Nanobody substitutions against a YCII-related domain-containing protein

The target is a YCII-related domain-containing protein from Pseudomonadota.

Target sequence: MFIVNLKYTLGLDLSSVEKFITEHRKFLDTCYDKGYFILSGPIHPRIGGIILANIEKLSQLKDILREDPFYINNIAEYEITNFTPTKWHKNLNIFFQKHE

Starting nanobody, numbered sequentially: QVQLQESGGGLVQAGDSLRLSCAASGRTMRISNMGWFRQAPGKEREFVAGIFREGLSTHYADFVKGRFTISRDNVKNTVYLQMNSLKPEDTAVYYCAADVFRSSEFDEEAFDYWGQGTQVTVSS

Predicted complex (target, then binder):
Amino acid sequence: MFIVNLKYTLGLDLSSVEKFITEHRKFLDTCYDKGYFILSGPIHPRIGGIILANIEKLSQLKDILREDPFYINNIAEYEITNFTPTKWHKNLNIFFQKHE
Amino acid sequence: QVQLQESGGGLVQAGDSLRLSCAASGRTMRISNMGWFRQAPGKEREFVAGIFREGLSTHYADFVKGRFTISRDNVKNTVYLQMNSLKPEDTAVYYCAADVFRSSEFDEEAFDYWGQGTQVTVSS
């Protein structure tokens, strides 16, 4: 699984972010509908966002992120951390608990 | 688009040193990870060394054993591999690799851009 740290490109006005935020949210909705993402949200202070991705392969995640309007329009840069979840809340078993 | 051009390969004797360079061109401002891979005849391509944009976080394959040093010049958009105490086993085509995404993984799938490769041959 992956954590994606999305940071707005250094030196951008937040107005540039606002220009693409609606398209970015539609991209996120598509990723949720396909089961790619578990959760996402803004970082405080507003310097970017975090995405928890339910993806096994880095190449697949990179293909998905290339469709993000923030990537396409150079609004954000992405740091990707691969990790293996070992503990989670029982209500999240559908995402993290492997069968057999 | 990013283009990578390796240089500095050649024929050397065991125990010699060699310095590889890889110049990046195109949309280089977005490159986060850079690294070196190598492929010996009849073998799979393998990771050698990797470096992040900040230039201080480096990663090495176990077989390097402190003999190789990766470094990066962000003004010249160039990554270097200093190879010391070369052995015949180091004979391979060496490839420069780069990626836009900053990732903790340094396998082949972690890198989208590849150079043409430069031959390093180490004779006994």
């Amino acid at each position: 699984m992956f954590i994606v740290n999305l940071k707005y490109t250094l030196g951008l006005d937040l107005s540039s972010v606002e220009k693409f935020i609606t398209e970015h949210r539609k991209f996120l909705d598509t990723c949720y509908d396909k089961g790619y993402f578990i959760l996402s949200g803004p970082i405080h202070p507003r310097i970017g966002g975090i995405i928890l991705a339910n993806i096994e392969k880095l190449s697949q995640l990179k293909d998905i992120l290339r469709e993000d309007p923030f990537y396409i329009n150079n609004i954000a840069e992405y740091e990707i951390t691969n990790f293996t979840p070992t503990k989670w809340h029982k209500n999240l078993n559908i995402f993290f608990q492997k069968h057999e | 688009q990013v283009q990578l051009q390796e240089s500095g390969g050649g024929l050397v004797q065991a125990g010699d040193s060699l310095r590889l360079s890889c110049a990046a061109s195109g949309r280089t401002m977005r490159i986060s990870n850079m690294g070196w891979f190598r492929q010996a005849p009849g073998k799979e391509r393998e990771f050698v060394a990797g470096i992040f944009r900040e230039g201080l976080s480096t990663h090495y394959a176990d077989f390097v054993k402190g003999r190789f040093t990766i470094s990066r010049d962000n003004v010249k958009n160039t990554v270097y591999l200093q190879m010391n105490s070369l052995k015949p086993e180091d004979t391979a085509v060496y490839y420069c690799a780069a990626d836009v995404f900053r990732s903790s993984e340094f396998d082949e799938e972690a890198f989208d851009y590849w150079g043409q490769g430069t031959q390093v041959t180490v004779s006994s």

All structures and binding outcomes here are computed predictions, not measurements.

The first design, D99Y with D112K in the nanobody's CDR3, is predicted to impair binding severely. Originally both aspartates form salt bridges with target K62, and D112 also pairs with R66. The variant cannot be docked reliably, plausibly because it removes both acids and points a lysine at a positive patch. The starting sequence remains the current lead.

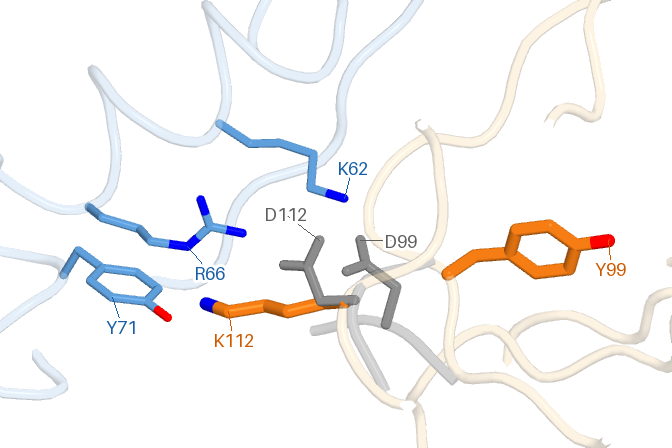
D112K and D99Y overlaid on the earlier pose near target K62, R66 and Y71, with old side chains gray, new ones orange and target residues blue. Each close-up shows one of several predicted models, with close polar atoms joined by dashes; the text follows the consensus of the predictions, so the two can differ.

With A110M and D112N, predicted binding is much weaker. Binder A110 hydrogen-bonds to target K62 through its backbone, while asparagine lacks the charge behind D112's salt bridges. No dependable pose emerges, and either substitution could be responsible.

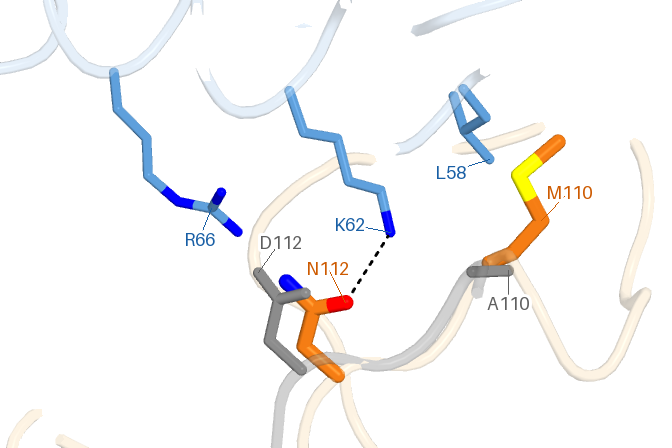
A110M and D112N beside target L58, K62 and R66.

F101E ranks far lower. In the current lead, this CDR3 phenylalanine nestles among target K62, L65, R66 and Y71 on the helical side and Y78 and I80 on a strand. The variant's placement is uncertain, but a charged glutamate is presumably a poor replacement for a ring in this largely nonpolar pocket.

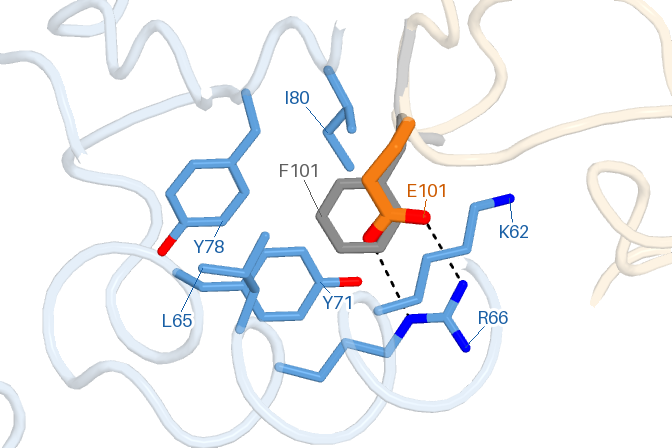
F101E among target K62, L65, R66, Y71, Y78 and I80.

Combining F101W, S103R and S104G is predicted to impair binding. The original serines only graze the target, S103 at L58 and I80, and S104 along I80 to N82. Tryptophan may be too large for the F101 pocket, although with an unreliable pose the other substitutions remain suspects.

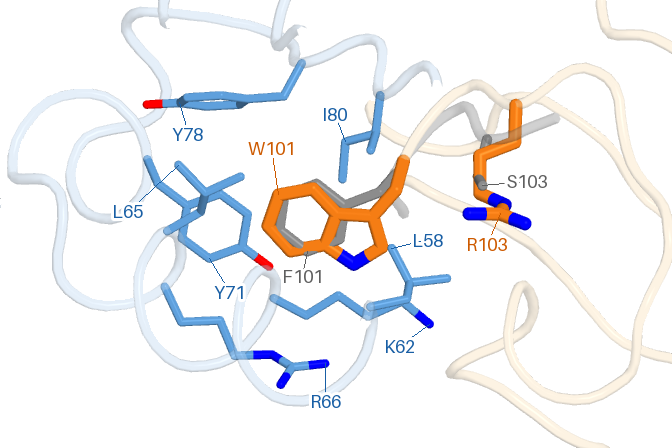
F101W and S103R with target L58, K62, L65, R66, Y71, Y78 and I80.

The F101Y, S103T and S104I design is far inferior by the score. Tyrosine adds only a hydroxyl, which the pocket may not accommodate, while the branched replacements for the serines could strain the loop. The model settles on no convincing pose that might distinguish these explanations.

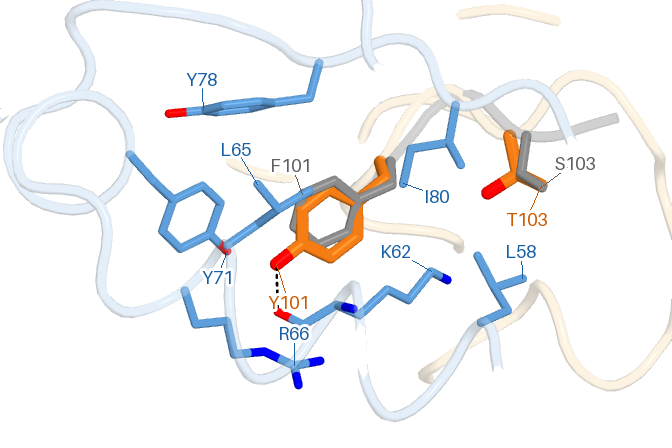
F101Y and S103T with target L58, K62, L65, R66, Y71, Y78 and I80.

A110V alone gives weaker predicted binding. Valine has the same backbone groups that alanine uses to reach target K62, yet the docking becomes uncertain. Extra bulk may disturb this part of CDR3, which would also fit the earlier methionine design.

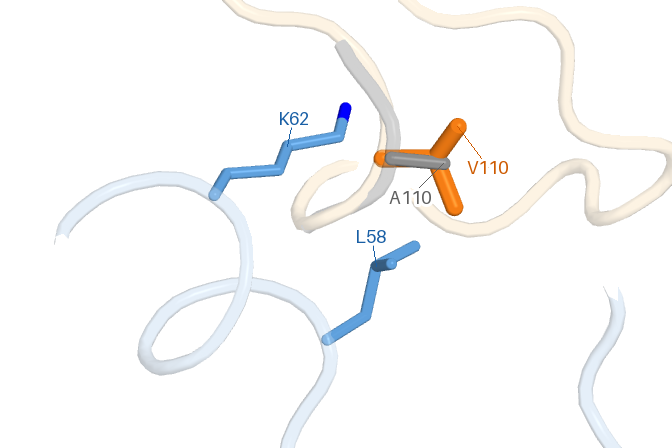
A110V near target L58 and K62.

R30A, D99I and D112E together rank much lower. Binder R30, in CDR1, normally lies against target Y71 and N74, hydrogen-bonding to N74 and the Y71 backbone. Alanine cannot span that gap, isoleucine cannot pair with K62, and glutamate shifts the charge at 112 outward. No trustworthy pose is available to apportion the damage.

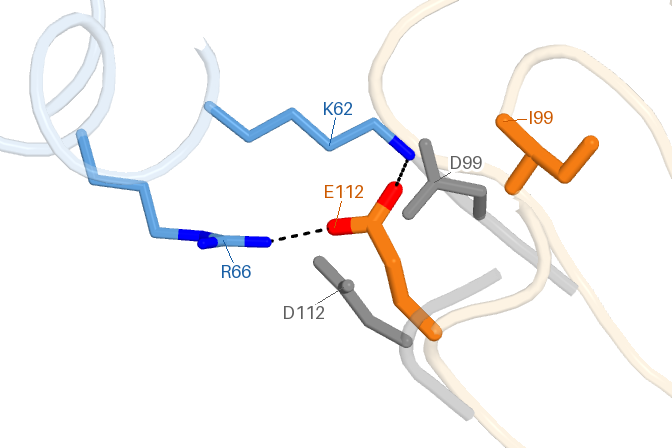
D112E and D99I facing target K62 and R66.

Predicted binding is far weaker with R102W and D112V. Binder R102 pairs its backbone with target Y78 and I80, while its side chain rests on E79 and forms a salt bridge with it. The variant has no well-defined pose, perhaps because it gives up charge pairing with both the strand and the helix.

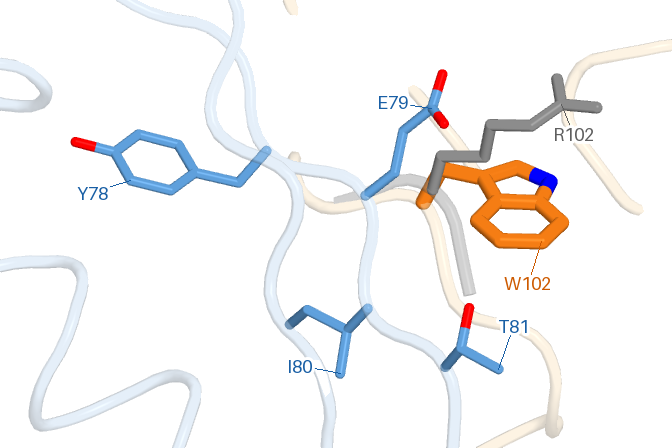
R102W along target Y78, E79, I80 and T81.

V100F with S103H, both in CDR3, is predicted to improve binding and becomes the current lead. F100 only brushes target Y71, as valine did, but H103 sits against L58, which serine scarcely reached. Covering that leucine is a plausible source of the gain, though neither substitution is tested alone. Binder E109 loses its backbone hydrogen bond to K62.

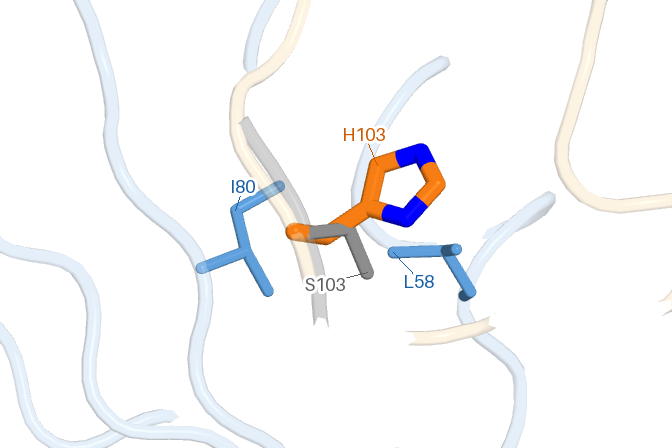
S103H next to target L58 and I80.

S32Q in CDR1 ranks higher and is carried forward. Serine has no consistent contact with the target, whereas the longer glutamine hydrogen-bonds to E77. A neutral donor with enough reach seems to suit this acidic strand residue.

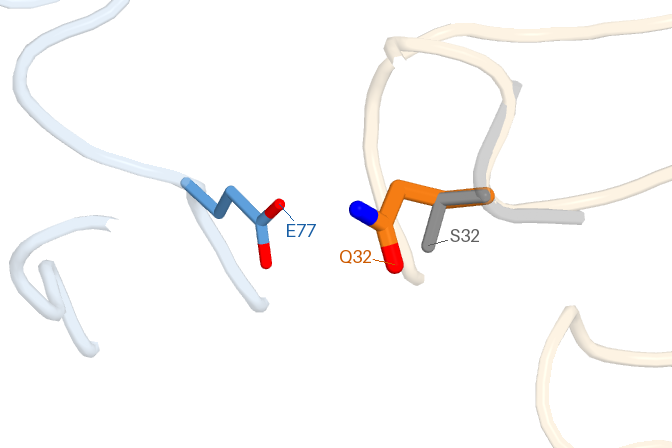
S32Q and target E77.

The D99S, E105N and D112N design is predicted to impair binding greatly. N112 still hydrogen-bonds to target K62 and R66, but the salt bridges are gone and S99 hardly reaches K62. N105 also gives up most of E105's contact with L58 and its hydrogen bond to N82. Neutral polar groups appear to be inadequate stand-ins for this set of acids.

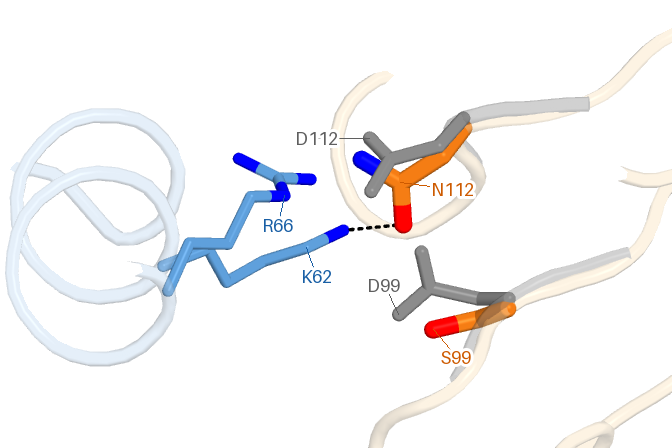
D112N and D99S facing target K62 and R66.

L56I in CDR2, with D107T and E108V in CDR3, is superior by the score, and all three enter the current lead. None of these positions contacts the target consistently before or after, while F100 loosens against Y71 and E105 loses its hydrogen bond to N82. The contacts do not explain the gain, so altered loop shape or net charge is only a guess.

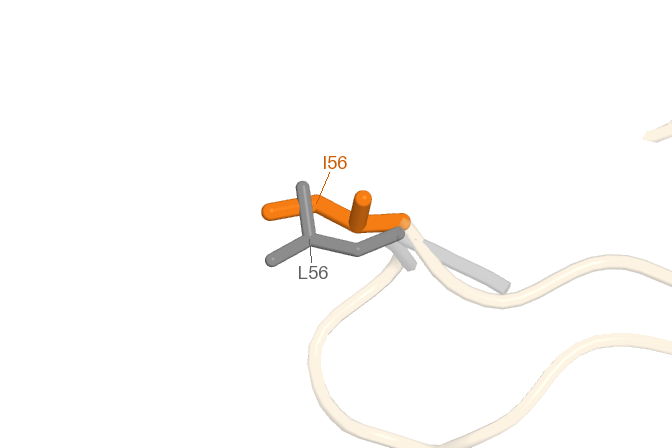
L56I, with no target residue close enough to draw.

R53K in CDR2 leaves predicted binding about the same and is not adopted. In the current lead, binder R53 forms a salt bridge with target E77. Lysine preserves it, and binder Q32 settles against E77 too, suggesting that either positive side chain can serve.

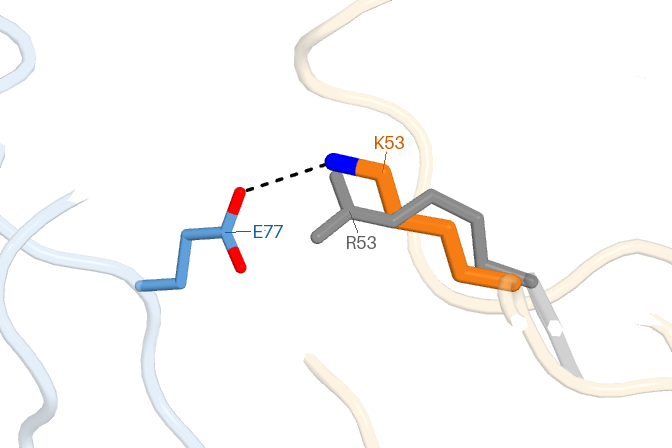
R53K and target E77.

M29S, R102N and E105I together rank lower. S29, in CDR1, skims target E77 where methionine had no stable contact, and I105 lies against L58 as glutamate did. N102 retains the backbone bonds to Y78 and I80 but loses the salt bridge with E79, the most evident cost.

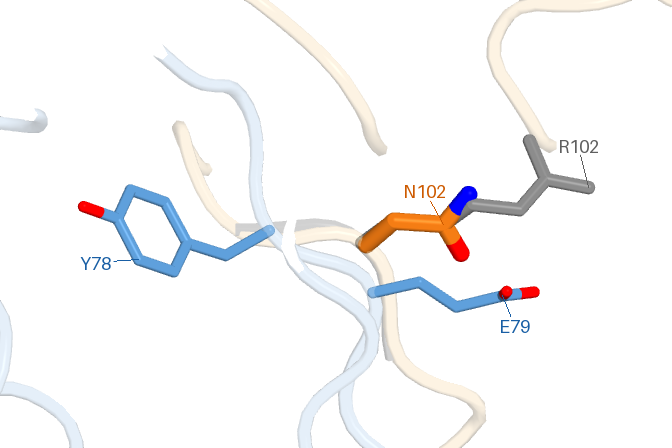
R102N beside target Y78 and E79.

On its own, M29S ranks about level with the current lead, which stays in place. Serine again makes only glancing contact with target E77, and binder R30 loses its hydrogen bond to N74. The previous drop therefore probably comes from the other substitutions.

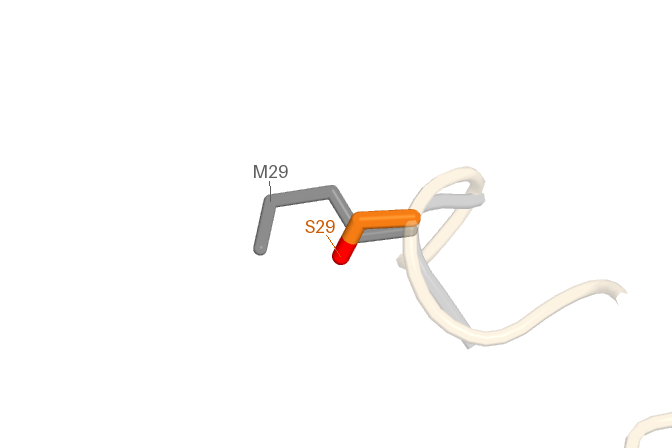
M29S, with no target residue near enough to show.

Q32E, R53F and F100Y are predicted to impair binding sharply. Binder Q32, by now only lightly touching target E77, becomes a negative charge beside it, while F53 abandons the salt bridge there. R102 also loses its bridge to E79, although E105 regains its bond to N82. Y100 remains marginal at Y71, so repulsion and lost charge pairing along the acidic strand are the likelier causes.

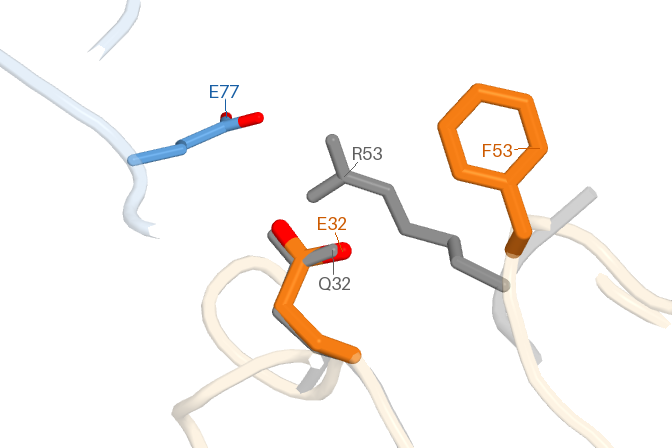
Q32E and R53F around target E77.

R102N with E105I, this time retaining M29, is inferior by the score. I105 contacts target L58 and N82, and N102 keeps both its backbone pairing and its contact with E79. The missing E79 salt bridge is again the natural explanation, but a contribution from E105I cannot be excluded.

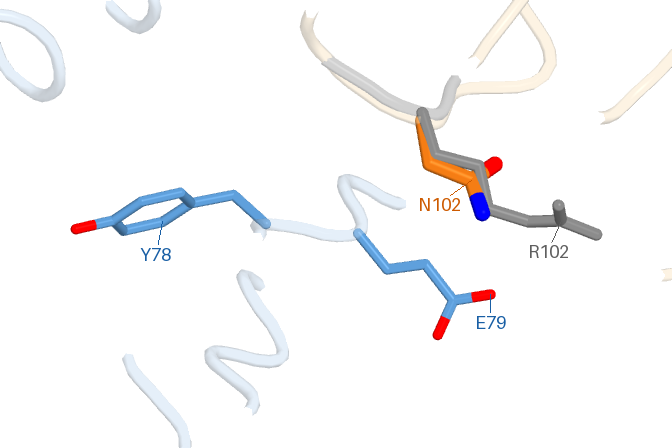
R102N at the strand residues Y78 and E79 of the target.

Predicted binding is weaker with R53G. Glycine removes the salt bridge to target E77, and CDR1 rearranges: binder M29 moves against Y71 and N74, while R30 loses its hydrogen bonds there and its contact with the Y71 ring. Taken with the lysine result, this suggests that a positive charge at 53 helps hold the binder in position.

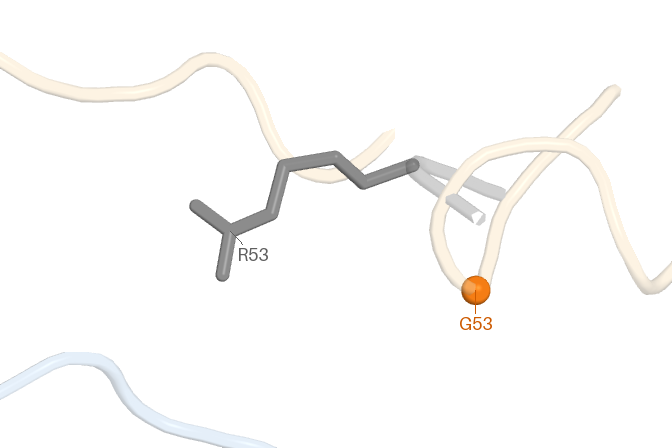
R53G with the old binder overlaid on the new pose and no target residue close enough to draw.

H103W ranks lower. Histidine rests on target L58, whereas tryptophan spreads across F2, L58, I80, T81 and N82, and binder E105 loses its own contact with L58. The larger ring may crowd its neighbor, so broader contact need not mean a better fit.

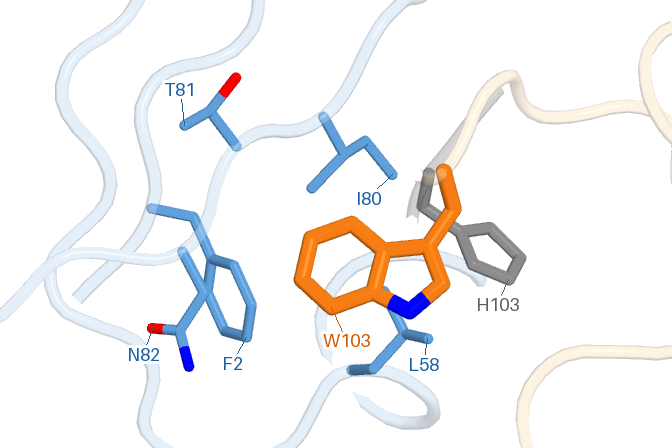
H103W among target F2, L58, I80, T81 and N82.

The best design overall carries S32Q, L56I, V100F, S103H, D107T and E108V. It ranks far higher than the start and has a confidently modelled interface.

Final sequence: QVQLQESGGGLVQAGDSLRLSCAASGRTMRIQNMGWFRQAPGKEREFVAGIFREGISTHYADFVKGRFTISRDNVKNTVYLQMNSLKPEDTAVYYCAADFFRHSEFTVEAFDYWGQGTQVTVSS

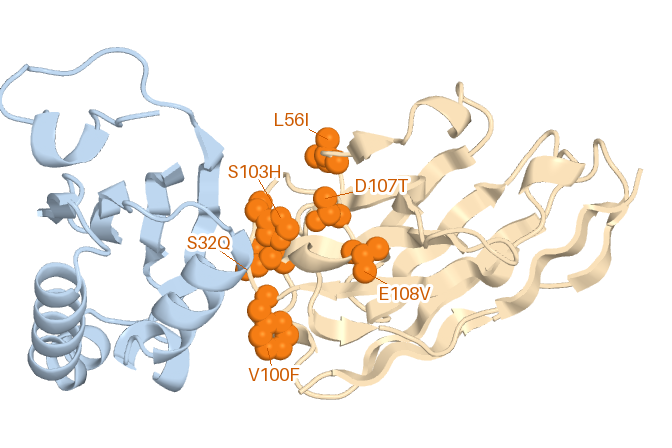
The final complex, with the target pale blue, the binder pale orange and side chains that differ from the start as orange spheres.

For this target, the predictions favor a nonpolar anchor flanked by complementary charges. Binder F101 fills the pocket around target L65, Y71, Y78 and I80, and every design replacing it ranks lower. Aspartates at binder 99 and 112 meet target K62 and R66, though they are only tested alongside other substitutions. Alanine at 110 appears to suit the backbone approach to K62.

Along the target's acidic strand, the predictions favor arginine at binder 102, pairing with E79 while its backbone bonds to Y78 and I80, and arginine or lysine at 53 for E77, with neutral glutamine at 32. Binder R30 holds target Y71 and N74, while a medium-sized histidine at 103 covers L58 together with E105. The changes to avoid, by these predictions, are stripping the paired charges, placing an acid beside target E77, and adding bulk at binder 101 or 110 or a tryptophan at 103.